# Nanobody design against an AlpA-family transcriptional regulator

The target is an AlpA-family transcriptional regulator from Rhodobacterales, possibly just one domain of the protein.

Target sequence: MARQKEKLAVTEREAAAMLSLPCGEFARLVSTGALPRPVTIGRKHKRWTVEALRAVLTGALIEEDEFEP

Starting nanobody (VHH): QVQLVESGGGLVQPGGSLRLSCAASGFTPRIGAYAWFRQAPGKEREGVSWLLINRRLITYVDSVKDRFTISRHNANNTVYLQMNMLKPEDTAIYYCAALTVDDTEETFIPYMYWGQGTQVTVSS

The two are predicted to dock like this:
Amino acid sequence: MARQKEKLAVTEREAAAMLSLPCGEFARLVSTGALPRPVTIGRKHKRWTVEALRAVLTGALIEEDEFEP
Amino acid sequence: QVQLVESGGGLVQPGGSLRLSCAASGFTPRIGAYAWFRQAPGKEREGVSWLLINRRLITYVDSVKDRFTISRHNANNTVYLQMNMLKPEDTAIYYCAALTVDDTEETFIPYMYWGQGTQVTVSS
């Protein structure tokens, strides 16, 4: 049956997978502020909302990037 | 319905360079990220480089840092992987990937599209 479509919040491993990043890289990028911080459930369990992860992928387009000559 | 087409692979000597291209076409869902993956014979596919478009965020697996550079031309929806100082261990099929999100979906369901791959062989 369907998996992620019904979750409101996910674990660190699940969040990294949704962005196709290795878990270690996801964690590092969170720690530097490049990716959203987790919410804490029950003072112990860190979760990322699906909405926050969606925002990482669906934000406004950036200015043109190109390979420098 | 996104289609990804890789090009630029080939045979190169150790220390050499190659530039891979990935042309994206057929957009219906929004592309939120591009990535390059590779798969060496007998090994699992591994991620190499990622570009999260709206965050201008680029990251690499440690083994290619300072040698590989991912970039994107917004105007033609083409992503590049510049590979310098190539080593025999870089030999693999390289796949372009695009992570999409359908903005019309009630539930966030990211979907990964894959190209068919391009062979890179580093051999003396």
């Amino acid at each position: 049956m369907a998996r992620q479509k019904e979750k409101l919040a996910v674990t660190e491993r699940e969040a990294a997978a949704m962005l196709s990043l290795p878990c270690g890289e996801f964690a590092r990028l969170v720690s530097t502020g490049a990716l959203p911080r987790p919410v804490t459930i029950g003072r112990k369990h860190k979760r990322w909302t699906v909405e926050a992860l969606r925002a990482v992928l669906t934000g406004a387009l950036i200015e043109e990037d190109e390979f420098e000559p | 319905q996104v289609q990804l087409v890789e090009s630029g692979g080939g045979l190169v000597q150790p220390g050499g360079s190659l530039r891979l291209s990935c042309a994206a076409s057929g957009f219906t869902p929004r592309i939120g990220a591009y990535a390059w993956f590779r798969q060496a014979p007998g090994k699992e596919r591994e991620g190499v480089s990622w570009l999260l478009i709206n965050r201008r965020l680029i990251t690499y697996v440690d083994s290619v840092k300072d040698r590989f550079t991912i970039s994107r031309h917004n105007a033609n929806n083409t992503v590049y992987l510049q590979m310098n100082m190539l080593k025999p261990e870089d030999t693999a099929i390289y796949y372009c990937a695009a992570l999409t999100v359908d903005d019309t979906e009630e539930t966030f369901i990211p979907y990964m599209y894959w190209g068919q791959g391009t062979q890179v062989t580093v051999s003396s």

The site combines helical target residues, including Met18, Leu19, Glu25, Arg28, Leu29, Glu51, Arg54 and Val56 to Thr58, with loop residues such as Ser20 to Pro22, Ala34 and Leu35. Numbering is sequential along each chain rather than following an antibody scheme, and every substitution is in the binder. All structures and binding effects described here are computed predictions, not measurements.

## Round 1: I109T

Ile109, in CDR3, has no consistent contact with the target. With threonine there, the design is expected to be a stronger binder, and it becomes the current lead. Thr109 makes no lasting contact either, so any benefit is probably indirect. Elsewhere, binder Thr59 now rests against target Leu29, while binder Leu52 loosens from target Val56.

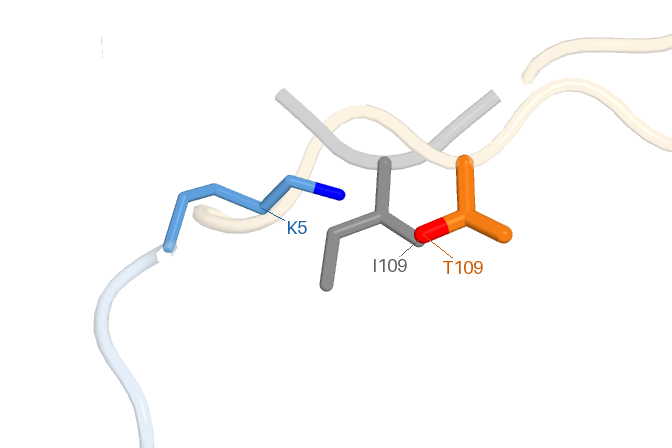
I109T near target Lys5, with the old side chain gray, the new one orange and target residues blue. In every panel, a dashed line is a polar contact in that particular model; the text follows the consensus of the predictions, so the two can differ.

## Round 2: E106Y

Glu106 of CDR3 forms a salt bridge with target Arg3. The tyrosine variant is expected to be a weaker binder and is set aside. Tyr106 only grazes target Arg54, and a new contact between binder Ser71 and target Pro69 apparently cannot make up for the lost charge pair.

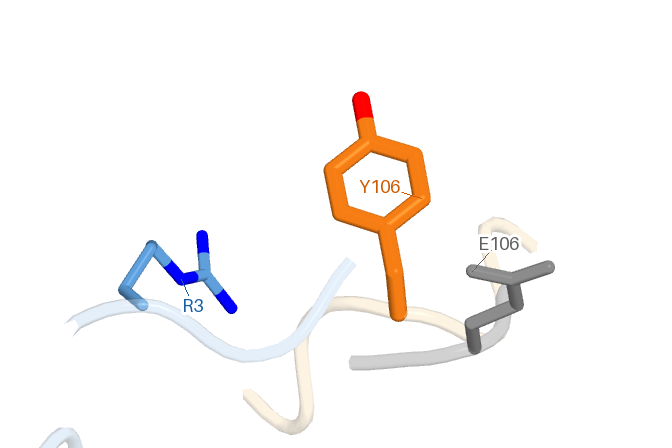
E106Y with target Arg3.

## Round 3: G32Y

Gly32, in CDR1, lightly brushes target Leu57. A much weaker binder is expected from this substitution, and the current lead stays. The variant has no reliable modelled placement on the target. An aromatic ring may not fit here, or the loop may need glycine's backbone freedom.

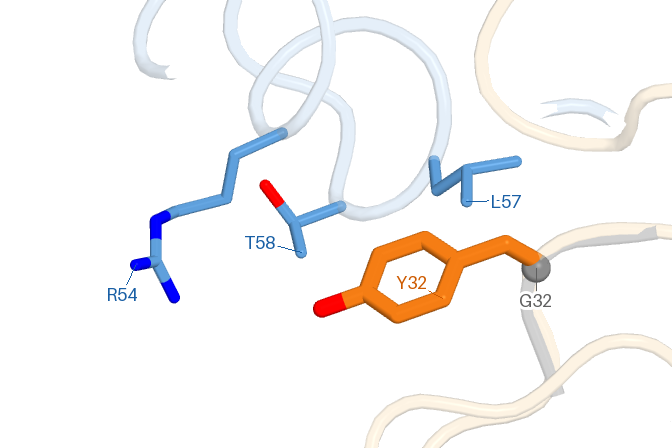
G32Y overlaid on the earlier pose, with target Arg54, Leu57 and Thr58.

## Round 4: L57R/L99F

Binder Leu57, in CDR2, lies against target Leu29, Ala34 and Leu35, while binder Leu99, in CDR3, meets target Leu19 and Leu57. The variant is expected to be a far weaker binder and is dropped. Its position on the target is uncertain. Either a charge in the first nonpolar patch or a rigid ring in the second could be responsible.

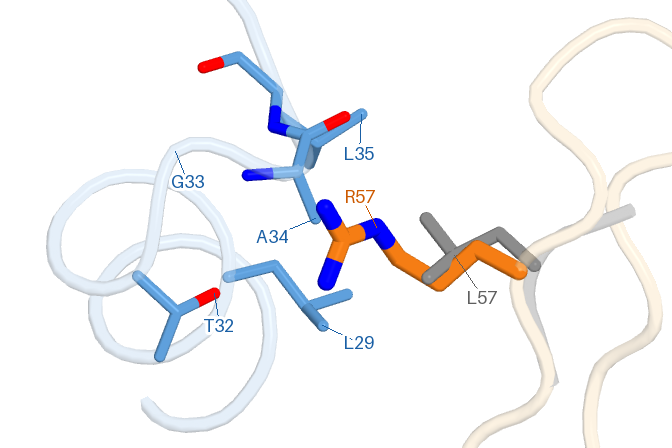
L57R overlaid on the earlier pose, with target Leu29, Ala34 and Leu35.

## Round 5: R30L/L99Y

Arg30 of CDR1 leans on target Thr58 and hydrogen-bonds to its backbone, and binder Leu99 sits against target Leu19 and Leu57. Together the substitutions are expected to give a much weaker binder, so neither is kept. No dependable pose emerges. Leucine cannot supply arginine's hydrogen bond and tyrosine may crowd the target leucines, but the effects cannot be separated.

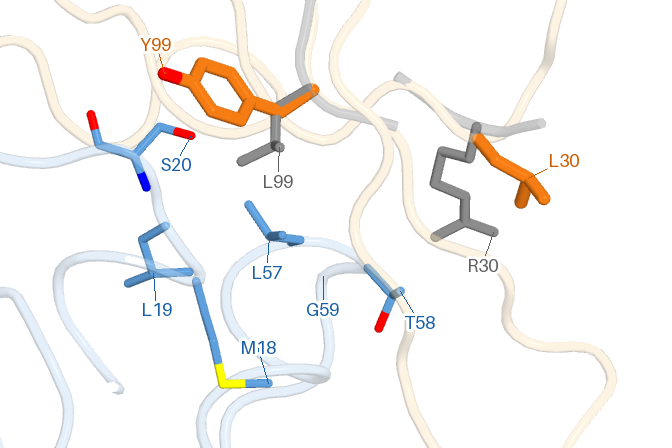
R30L/L99Y overlaid on the earlier pose, with target Leu19, Leu57 and Thr58.

## Round 6: L99M/E106Y

This pair alters binder Leu99, the partner of target Leu19 and Leu57, and Glu106, the partner of target Arg3. The design is expected to be a far weaker binder and is discarded. Its docking is unresolved. E106Y alone cost less in round 2, which suggests that even flexible, nonpolar methionine is a poor stand-in for Leu99, at least in this combination.

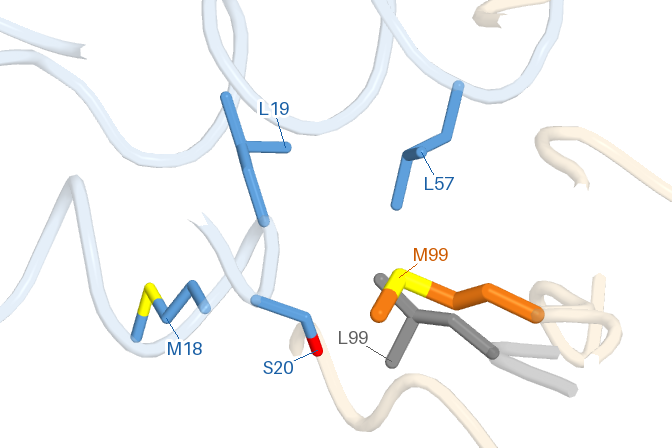
L99M with target Met18, Leu19, Ser20 and Leu57.

## Round 7: Y34F

Tyr34, in CDR1, does not regularly touch the target. Without its hydroxyl, the design is expected to bind about as well, and the current lead is retained. Phe34 also stays clear of the target, so the hydroxyl seems to matter little.

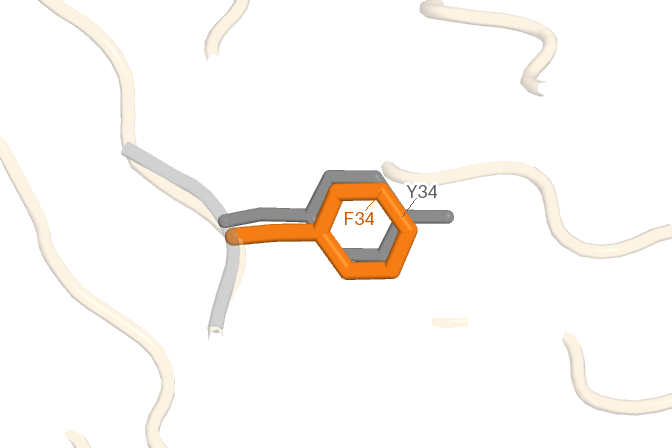
Y34F, with no target residue near enough to draw.

## Round 8: T107G

Thr107 of CDR3 makes only glancing contact with target Arg54. Glycine here is expected to make a weaker binder and is not adopted. Gly107 has no persistent contact, and binder Arg30 loses both its hydrogen bond and its packing with target Thr58. A more flexible CDR3 may unsettle other parts of the interface.

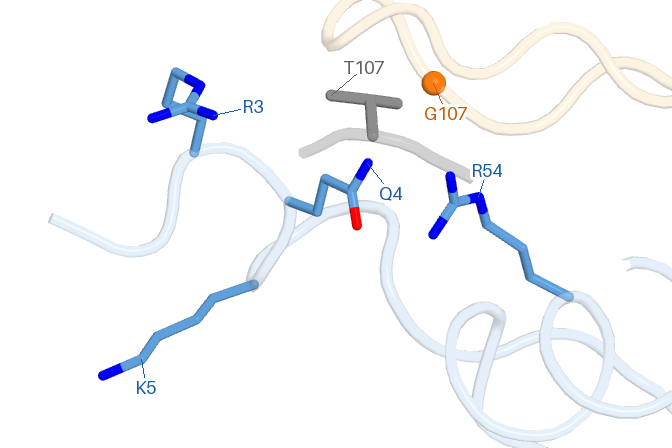
T107G with target Arg3, Gln4, Lys5 and Arg54.

## Round 9: R30Q

Binder Arg30, which packs against target Thr58 and bonds to its backbone, is now changed alone. The result is expected to be a much weaker binder, leaving the current lead in place. The complex cannot be modelled with confidence. Glutamine can donate hydrogen bonds, so this design may depend on arginine's reach or charge, which would also fit round 5.

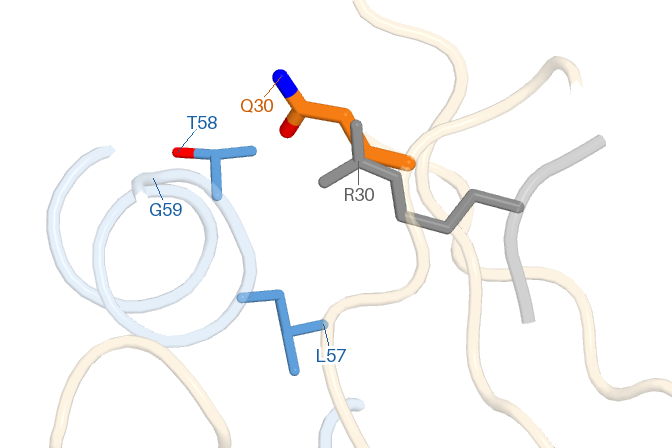
R30Q with target Leu57, Thr58 and Gly59.

## Round 10: T59G/V101Y

Thr59 of CDR2 hydrogen-bonds to target Glu25 and Arg28 and touches target Leu29. Val101 of CDR3 rests on target Leu57 and Thr58. Changing both is expected to yield a far weaker binder, and the pair is rejected. No clear binding arrangement is found. Glycine removes a bonding hydroxyl and tyrosine adds bulk at a close contact, and either might be enough.

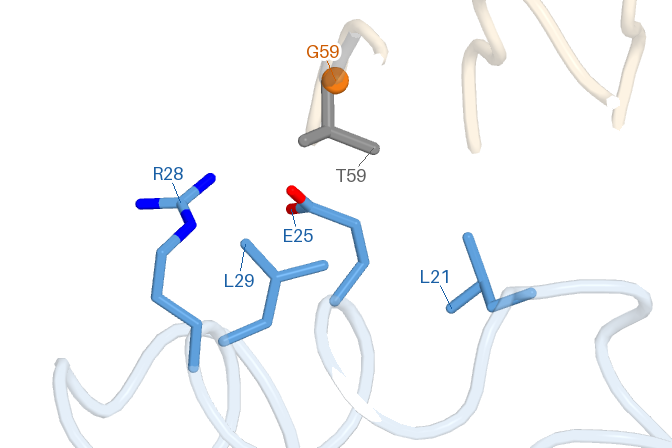
T59G overlaid on the earlier pose, with target Leu21, Glu25, Arg28 and Leu29.

## Round 11: V101M/T107Q

Binder Val101 contacts target Leu57 and Thr58, while binder Thr107 skims target Arg54. This variant is expected to be a much weaker binder and goes no further. It has no trustworthy pose. Both substitutions replace a short, β-branched residue with a longer, flexible one, which may disturb CDR3, though neither is tested alone.

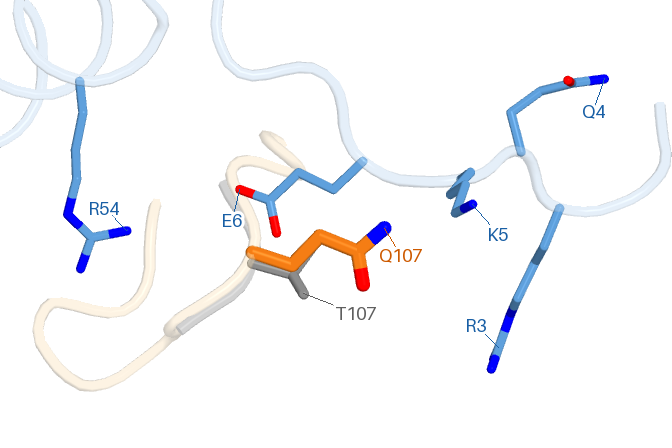
T107Q with target Arg3 to Glu6 and Arg54.

## Round 12: E105D/T107N

Glu105 of CDR3 hydrogen-bonds through its backbone to target Arg54, which binder Thr107 just reaches. A far weaker binder is expected, and the current lead stands. The model cannot place the variant securely. The contacts do little to explain this, since aspartate keeps both the backbone and the charge; altered loop shape is one possibility.

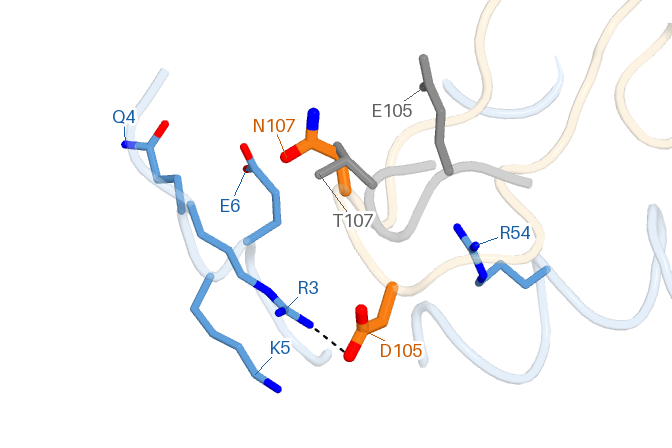
E105D/T107N with target Arg3 to Glu6 and Arg54.

## Round 13: F108Y

Phe108 of CDR3 nestles among target Met18, Val50, Leu53, Arg54 and Leu57. With tyrosine, the design is expected to be a much weaker binder and is not kept. Confidence in the pose is lost. The added hydroxyl probably finds neither room nor a partner when the ring occupies this largely nonpolar pocket.

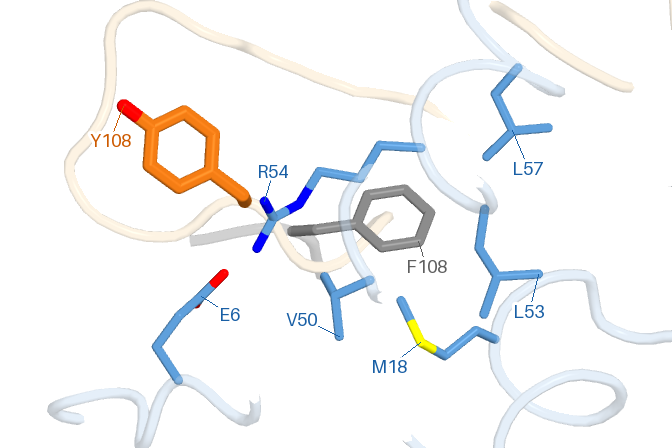
F108Y with target Met18, Val50, Leu53, Arg54 and Leu57.

## Round 14: W50D/F108Q

Trp50 of CDR2 covers target Leu21 and Pro22 and hydrogen-bonds to the backbone of target Ser20. Binder Phe108 fills the pocket beside target Met18. The double substitution is expected to produce a far weaker binder and is abandoned. No convincing complex results, plausibly because both aromatic contacts go at once, though their shares are unknown.

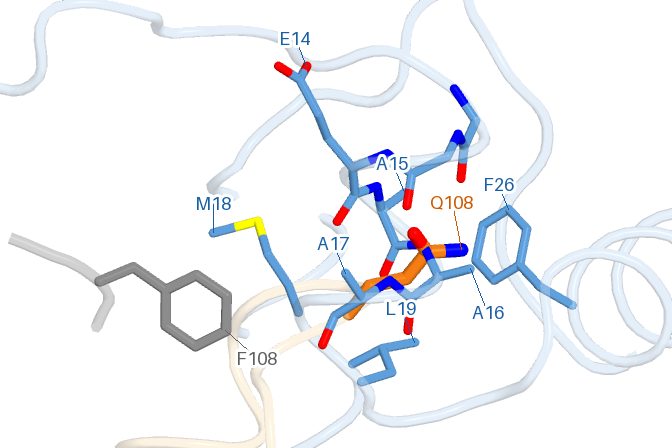
F108Q overlaid on the earlier pose, with target residues including Met18, Leu19 and Phe26.

## Round 15: L52F/R55I

In CDR2 of the current lead, Leu52 only brushes target Leu35 and Val56, and Arg55 lies against target Val56. This design is expected to be a much stronger binder and takes over as the current lead.

Phe52 reaches target Leu19, Leu21, Val56 and Leu57, while Ile55 keeps the contact with target Val56. Binder Trp50 gains a further hydrogen bond to target Ser20, and binder Asp62 no longer sits near the like-charged target Glu25. The ring likely fills hydrophobic space that leucine left open, and isoleucine suits a valine neighbor, but neither substitution can be credited alone.

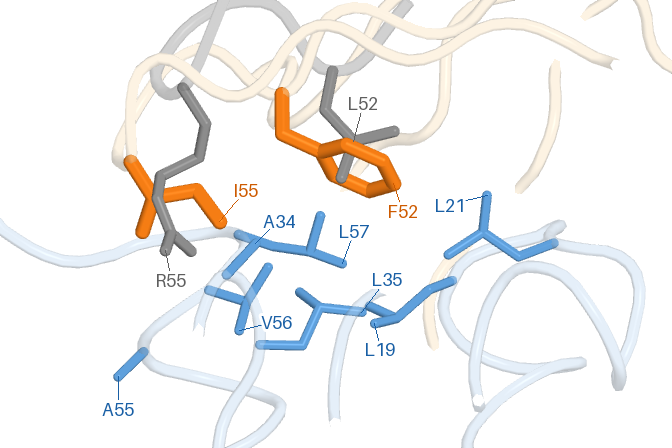
L52F/R55I with target Leu19, Leu21, Leu35, Val56 and Leu57.

## Round 16: T107F

Binder Thr107 still sits at the fringe of target Arg54. The phenylalanine variant is expected to be neither a stronger nor a weaker binder, so threonine stays. Phe107 settles against target Glu6, apparently to little advantage. Bulk is evidently tolerated here in this design, whereas removing the side chain was costly in round 8.

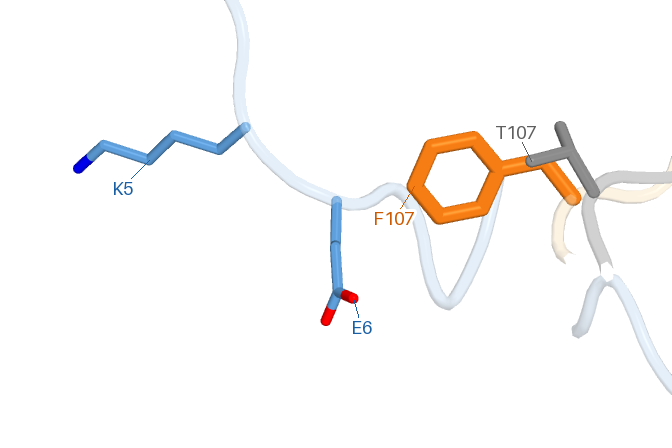
T107F with target Lys5 and Glu6.

## Round 17: Y111E

Tyr111 of CDR3 has no stable target contact. Expected binding is essentially unchanged with glutamate, and the substitution is not carried forward. Glu111 likewise finds no partner. Binder Asn54 loses a hydrogen bond to the backbone of target Ala55, seemingly at little cost.

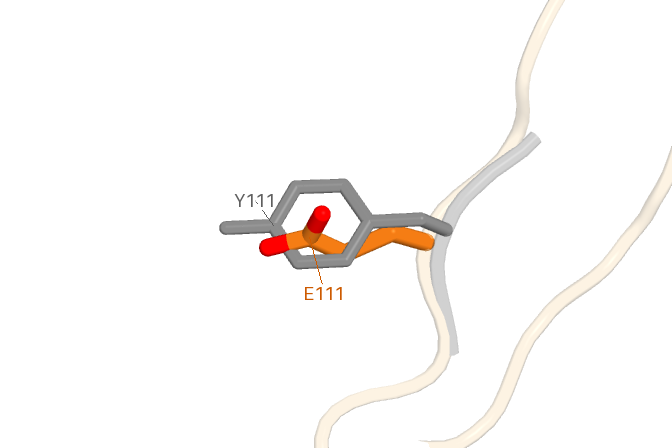
Y111E, with no target residue within drawing range.

## Round 18: D102R/F108R

Asp102 of CDR3 makes no sustained target contact, while binder Phe108 occupies the pocket of target Met18, Val50, Leu53, Arg54 and Leu57. With arginine at both positions, the design is expected to be a stronger binder and becomes the current lead.

Arg108 gives up most of the pocket but forms a salt bridge with target Glu51 and packs along target Arg54, despite their like charges. Both new arginines make backbone hydrogen bonds with target Arg54, and binder Asn54 shifts its hydrogen bond from the backbone of target Ala55 to that of target Leu57. Arginine may offer a charge pairing that tyrosine and glutamine could not, although D102R and the remodelled CDR2 could also explain the contrast.

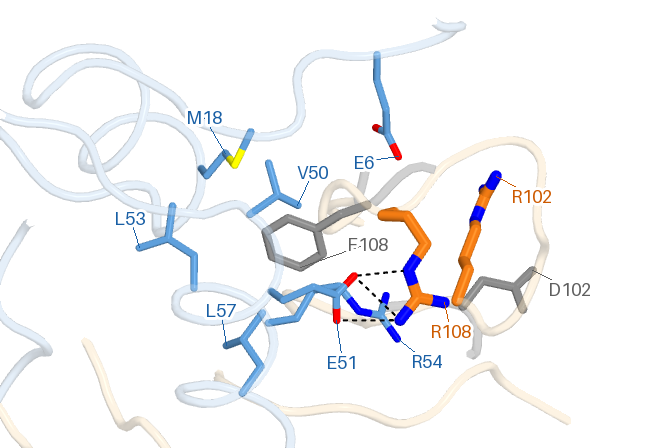
D102R/F108R with target Met18, Val50, Glu51, Leu53, Arg54 and Leu57.

## The final design

The best design overall carries L52F/R55I/D102R/F108R/I109T. It is expected to be a much stronger binder than the starting nanobody, and its modelled interface is confident.

Final sequence: QVQLVESGGGLVQPGGSLRLSCAASGFTPRIGAYAWFRQAPGKEREGVSWLFINIRLITYVDSVKDRFTISRHNANNTVYLQMNMLKPEDTAIYYCAALTVRDTEETRTPYMYWGQGTQVTVSS

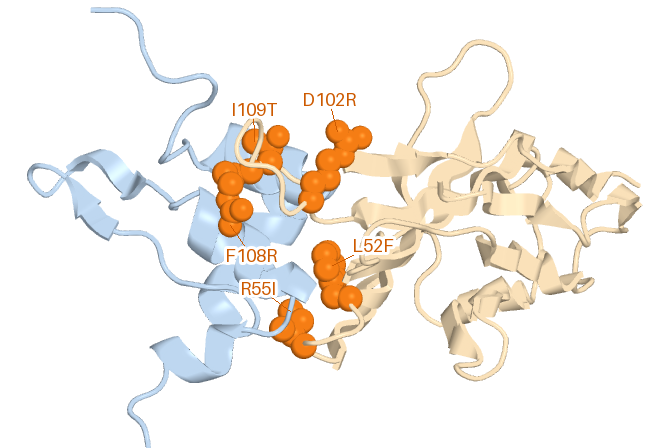
The whole final complex, with the target pale blue, the binder pale orange and side chains that differ from the start as orange spheres.

## What this target wants from a binder

The predictions favor close hydrophobic coverage of target Leu19, Leu21, Val56 and Leu57. The binder provides it with aromatic Phe52 and aliphatic Ile55, Leu99 and Val101. Alongside, binder Leu57 covers target Leu29, Ala34 and Leu35, and binder Thr109 and Pro110 meet target Met18.

Around that core, they favor well-placed polar groups: binder Trp50 bonding to target Ser20 while covering Leu21 and Pro22, the binder Thr59 hydroxyl facing target Glu25 and Arg28, and binder Asn54 reaching the backbone of target Leu57 and Thr58. Binder position 108 can hold phenylalanine in the pocket or, in the final setting with Arg102, arginine paired with target Glu51.

The predictions argue against tyrosine at binder positions 32, 106 and 108, glycine at 107 and glutamine at 30, although Arg30 and Glu106 are not among the final design's contacts. Replacing binder Trp50, Leu57, Thr59, Leu99 or Val101 also looks risky, with the caution that each was changed only as part of a pair. The substitutions Y34F, T107F and Y111E make little predicted difference.